# Side-chain replacements in a minibinder against AcpK

The target was the polyketide biosynthesis acyl-carrier-protein AcpK from Actinomycetes.

Target sequence: MNEAEIFALIRAQLIEIVPEAADVEITLDHSMRDLGANSIDRMDVVITVQDELGIKVPNAELTRANDLRSLVELFSAHASAHA

Starting binder sequence: NRRRSSRNRSEREILESVKRIFRRFRRRNGSAGAAEEFLKMLDEKDDGDFSEEMKELIRRAIRAQ

All structures and outcomes described here are computed predictions, plausible but untested by experiment.

## Round 1: I21V

Shortening a side chain in the binder's first helix with I21V was predicted to strengthen binding. Isoleucine had rested against target M43 and D44; valine kept both contacts and also met target I40. The smaller branched group may have let the helix settle more comfortably. Elsewhere, binder D49 took over a salt bridge to target R42 from binder D47, and binder R7 lost its bridge to target E20. This variant became the parent, the design on which further replacements were made.

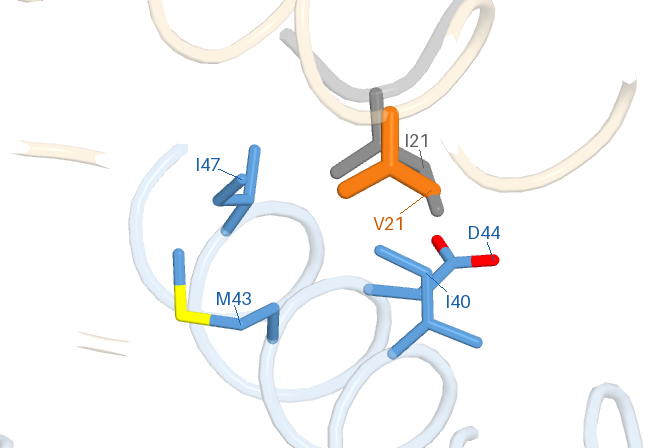
I21V beside target I40, M43, D44 and I47, with the old side chain in gray, the new one in orange and target residues in blue. In every panel, a dashed line is a polar contact in that particular model; the text counts only contacts that most of the models share.

## Round 2: M41F

With M41F in the binder's second helix, predicted affinity was lower. Phenylalanine retained methionine's contacts with target M43, N59 and L62 and reached T63 as well. However, binder N29 lost its hydrogen bond to target N59, and binder F50 parted from target N38. In this setting, accommodating a rigid ring may have cost more than the extra packing returned. The parent was kept.

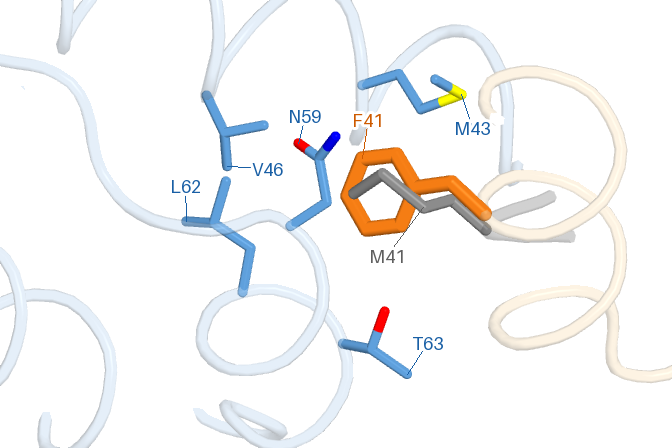
M41F with target M43, V46, N59, L62 and T63.

## Round 3: R3V+V21K

The pair R3V+V21K was predicted to destabilize the complex severely. In the binder's N-terminal loop, valine gave up arginine's contacts with target I17 and P19. In the first helix, K21 formed a salt bridge with target D44 but no longer touched M43, while binder F25 lost contact with target M43 and N59. Placing a charge beside a hydrophobic patch was a plausible cause, although neither replacement was tested alone. Both were discarded.

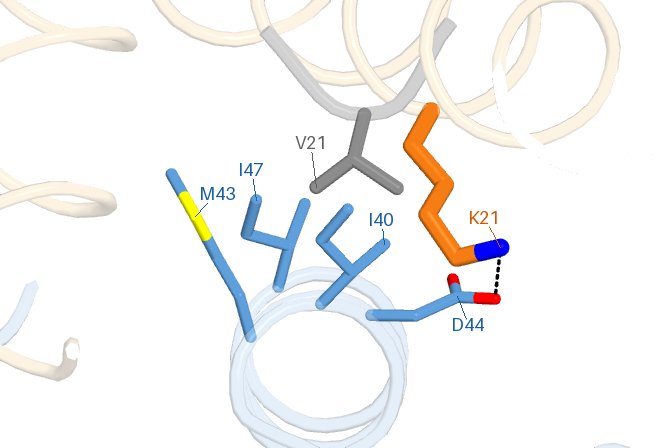
V21K with target I40, M43, D44 and I47.

## Round 4: N29H

N29H, at the end of the binder's first helix, was predicted to be neutral. Asparagine had made a hydrogen bond to target N59, which histidine only grazed, and binder R24 gained contact with target T48. The bond was apparently either of little value or easily offset. The parent remained in place.

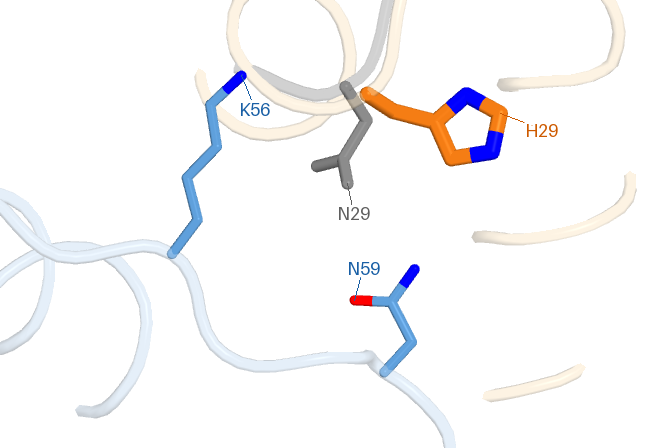
N29H near target K56 and N59.

## Round 5: F50I

The modelled interaction got weaker with F50I, in the loop after the binder's second helix. Phenylalanine had spanned target N38 and I40, whereas isoleucine reached only I40. Farther away, binder F25 lost target M43 and binder K45 lost its hydrogen bond to target N66, though other polar contacts formed. A flat ring may suit this edge of the site better than a branched aliphatic group. The replacement was dropped.

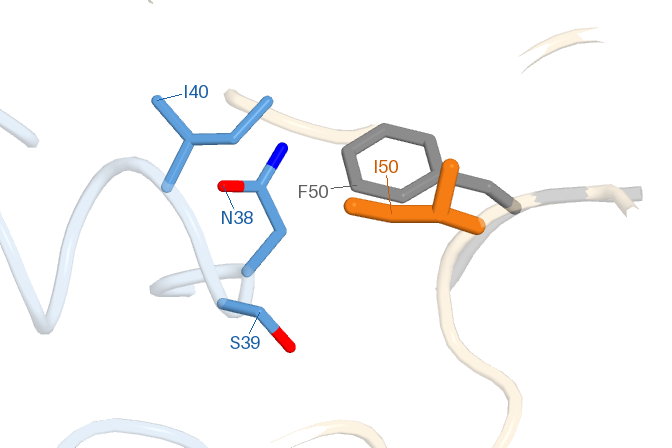
F50I with target N38, S39 and I40.

## Round 6: F25Y+K45M+F50H

Together, F25Y+K45M+F50H were predicted to stabilize the complex. In the binder's first helix, Y25 stayed against target I47, left M43 and made a hydrogen bond to N59, as binder N29 lost its own bond to that residue. In the loop, H50 kept target I40 but not N38.

In the second helix, K45 had formed hydrogen bonds with target N66 and the backbone of T63 and A65. Methionine traded these for packing against target R42 and M43, preserving the T63 contact and the backbone hydrogen bond to R42. A flexible nonpolar chain plausibly suited that surface, but the gain could not be assigned to any one replacement. All three entered the new parent.

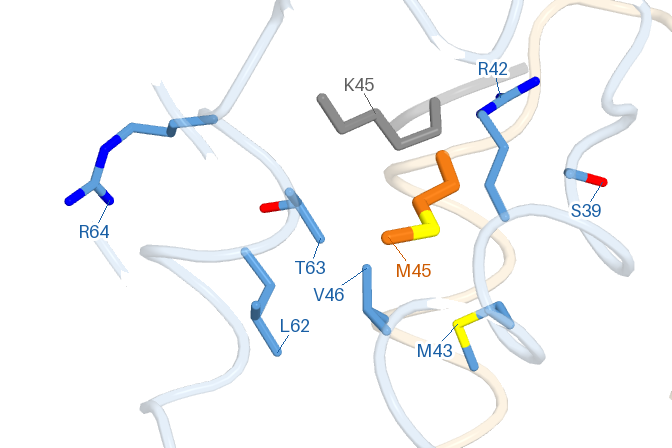
K45M among target residues including R42, M43, V46, L62 and T63.

## Round 7: R28L+M41F

Predicted affinity was higher with R28L+M41F. Near the end of the binder's first helix, R28 had made a salt bridge with target D51 and a hydrogen bond to the backbone of target I55. Leucine gave up both, remained against D51 and bonded through its own backbone to target K56. Binder F41 added target V46 and T63 to methionine's contacts with M43, N59 and L62, while binder E44 lost its hydrogen bond to T63.

M41F alone had been predicted to be deleterious in round 2, when the ring did not engage target V46. The replacements from round 6 may have allowed a better fit, or R28L may have supplied the benefit. The pair was carried forward.

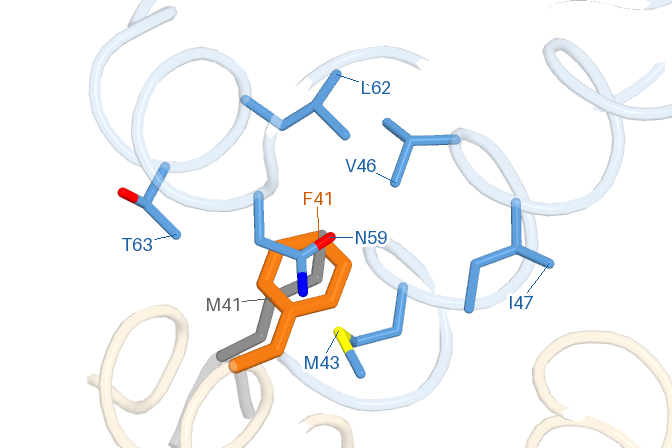
M41F with target M43, V46, I47, N59, L62 and T63.

## Round 8: R20A+L28W+D49G

The combination R20A+L28W+D49G was predicted to weaken binding. Tryptophan spread across target Q50, D51, G54 and I55, with a hydrogen bond to the I55 backbone instead of leucine's bond to K56. Meanwhile, alanine in the binder's first helix removed a salt bridge to target D44, and glycine in the loop erased packing with target N38 and hydrogen bonds to S39. Those losses, perhaps with added loop flexibility, may have outweighed the larger ring's coverage. The parent was retained.

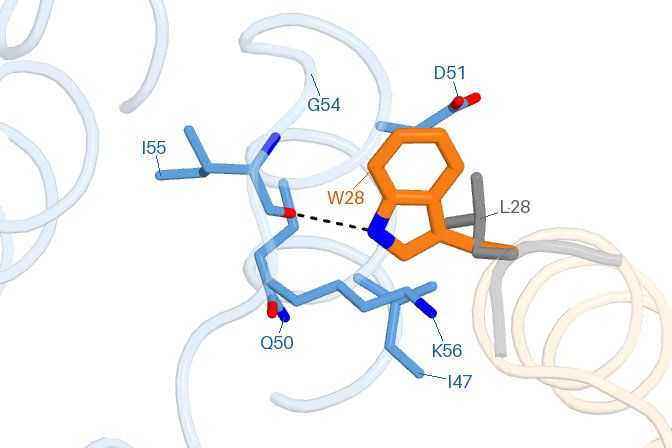
L28W with target I47, Q50, D51, G54, I55 and K56.

## Round 9: V18A+R24K

V18A+R24K, both in the binder's first helix, left predicted affinity about the same. Alanine only brushed target I40, against which valine had packed, and binder H50 also lost I40. Like arginine, K24 lay against target I47 and made a hydrogen bond to T48, but its salt bridge went to target D44 instead of D51. Another long cation thus seemed able to serve this acidic stretch. Neither replacement was adopted.

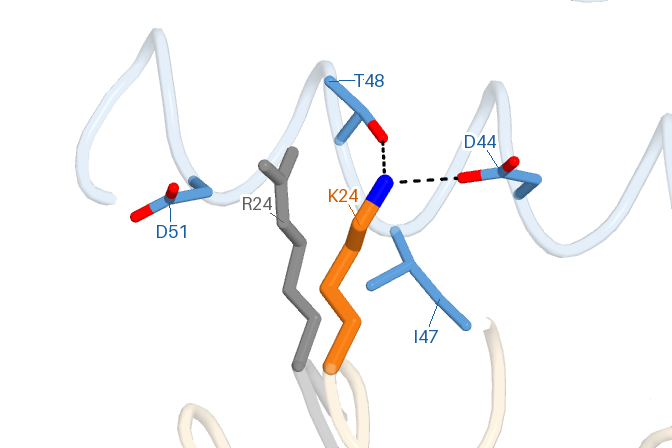
R24K with target D44, I47, T48 and D51.

## Round 10: R3Y+R24A+D46T

R3Y+R24A+D46T was predicted to be deleterious. The binder's loop positions changed little: residue 3 had no lasting target contact before or after, and residue 46 only skimmed the surface. A24, in contrast, lost arginine's salt bridge to target D51, its hydrogen bond to T48 and most of its contact with I47. That truncation was the likeliest cause, although it was not isolated. The parent stood.

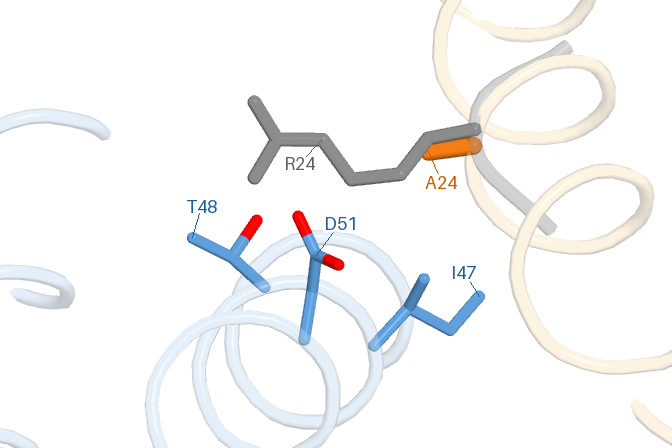
R24A with target I47, T48 and D51.

## Round 11: F38I

After F38I in the binder's second helix, the modelled interaction got much weaker. Both side chains lay against target M43, and binder L28 even gained contact with target Q50, so the contacts did not explain the drop. The phenyl ring may have filled space or braced the binder's helices in a way isoleucine could not. F38 was retained.

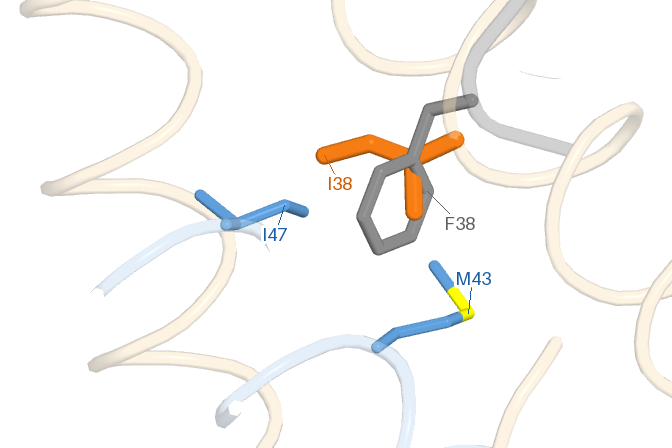
F38I beside target M43 and I47.

## Round 12: S6A+E11P

No appreciable change in binding was predicted for S6A+E11P. In the binder's N-terminal loop, alanine lightly touched target E20 where serine had made no lasting contact, and binder S5 gained a hydrogen bond to E20. Position 11 stayed clear of the target and lay near the start of the first helix, where proline is often tolerated. The parent was unchanged.

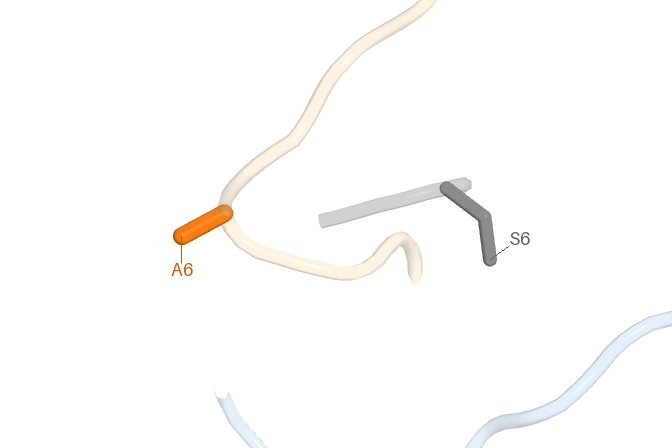
S6A, with the old binder overlaid on the new pose and no target residue near enough to be drawn.

## Round 13: D47T+I58L

The replacements D47T+I58L were predicted to be neutral. In the binder's loop, D47 had formed salt bridges with target R33 and R42; threonine stayed against R33 and made a hydrogen bond to R42. In the third helix, L58 engaged target I40 more fully than isoleucine had, but binder L42 lost that residue. These exchanges may have balanced out, and neither replacement was kept.

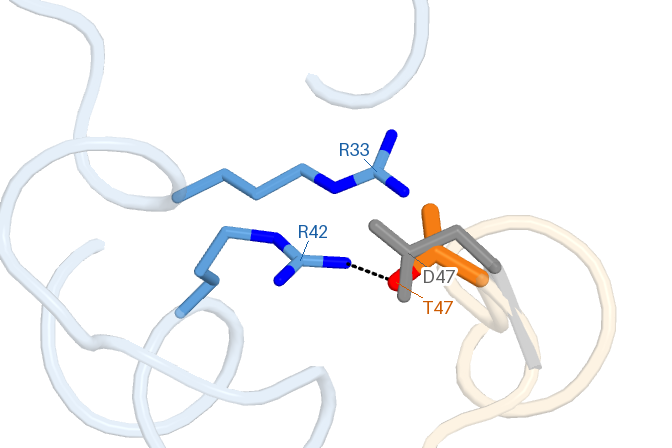
D47T with target R33 and R42.

## Round 14: V18A

On its own, V18A left the modelled interaction essentially unchanged. As in round 9, this first-helix position nearly lost touch with target I40, and binder H50 drew away from it too. Those contacts appeared dispensable, which also suggested that R24K had been tolerated in its own right. The parent kept V18.

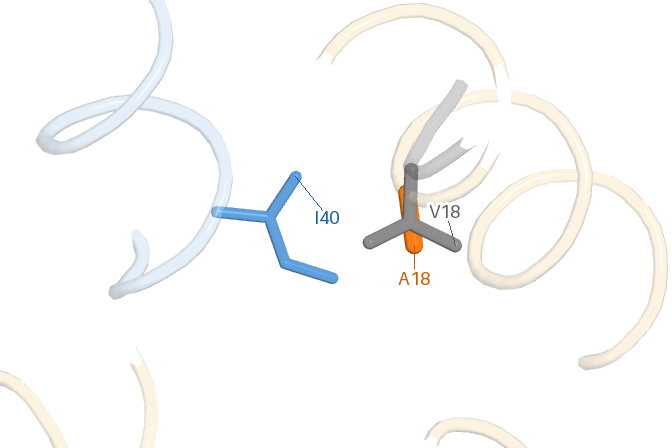
V18A beside target I40.

## Round 15: D47K

Reversing a charge in the binder's loop with D47K made little difference to predicted affinity. Lysine lost the salt bridges to target R33 and R42 but still leaned on R33 and made a backbone hydrogen bond to it. Binder D49 picked up a bridge to R42, and binder H50 took over a hydrogen bond to target S39 from D49. The neighboring loop residues may therefore have compensated. The replacement was not carried forward.

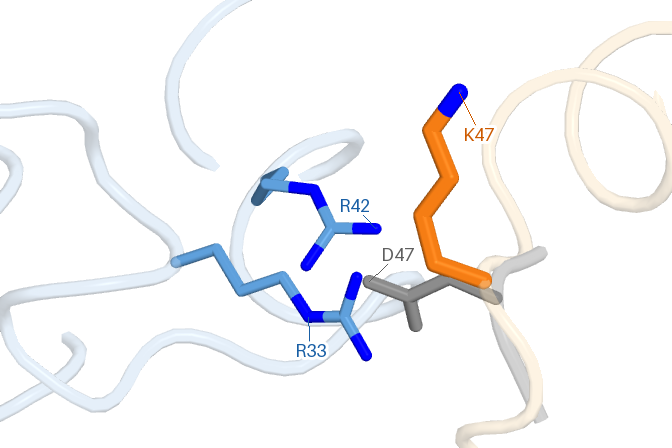
D47K with target R33 and R42.

## Round 16: L28Y+F38L

L28Y+F38L was predicted to weaken binding greatly. Tyrosine extended beyond leucine's reach to cover target Q50, D51, G54, I55 and K56, bonding to the I55 backbone. Binder L38 still met target M43, but binder V21, L42 and H50 lost contact with target M43, S39 and I40, respectively. The resemblance to round 11 pointed to removal of the F38 ring, although a cost from L28Y could not be excluded. Both were rejected.

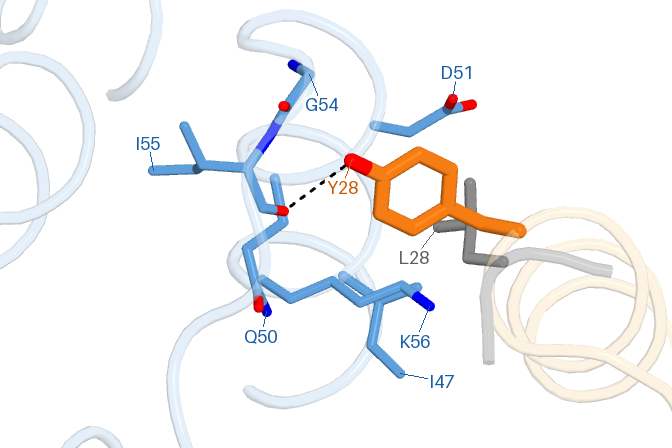
L28Y with target I47, Q50, D51, G54, I55 and K56.

## The final design and what the predictions favor

The best design was the parent established in round 7, carrying I21V+F25Y+R28L+M41F+K45M+F50H. Its predicted affinity was far higher than that of the starting binder, and its interface was modelled with confidence.

Final binder sequence: NRRRSSRNRSEREILESVKRVFRRYRRLNGSAGAAEEFLKFLDEMDDGDHSEEMKELIRRAIRAQ

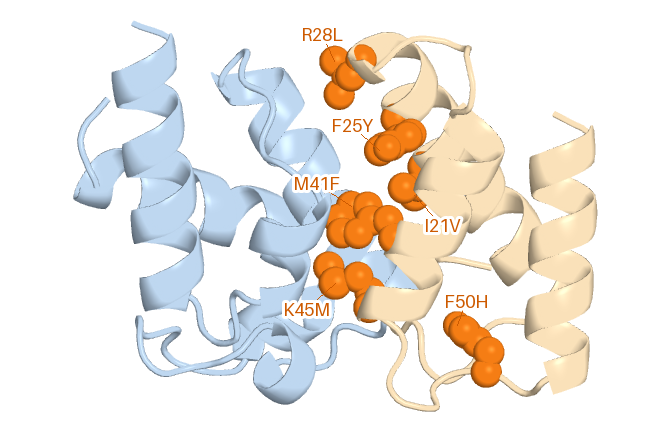
The whole final complex, with the target in pale blue, the binder in pale orange and side chains that differ from the start as orange spheres.

Against AcpK, the predictions favor a nonpolar center built around target M43: a small branched residue at binder position 21, phenylalanine at 38, and hydrophobic side chains at 41, 42 and 45 that extend toward target I40, V46, L62 and T63. Binder F41 and M45, like Y25, L28 and H50, were favored only in combinations, so their value may depend on their neighbors.

Around that center, the predictions favor a long cation at binder position 24, facing target D44, T48 and D51. Less directly, they support keeping binder R20 opposite target D44 and binder D49 at target S39. Binder positions 6, 11, 18, 29, 47 and 58 tolerated the replacements tried. The changes to avoid are aliphatic substitutes for binder F38, isoleucine at 50 and, judging from combined replacements, lysine at 21 or truncation at 24. Large aromatic residues at binder position 28 widened the contact surface but appeared only in variants with lower predicted affinity.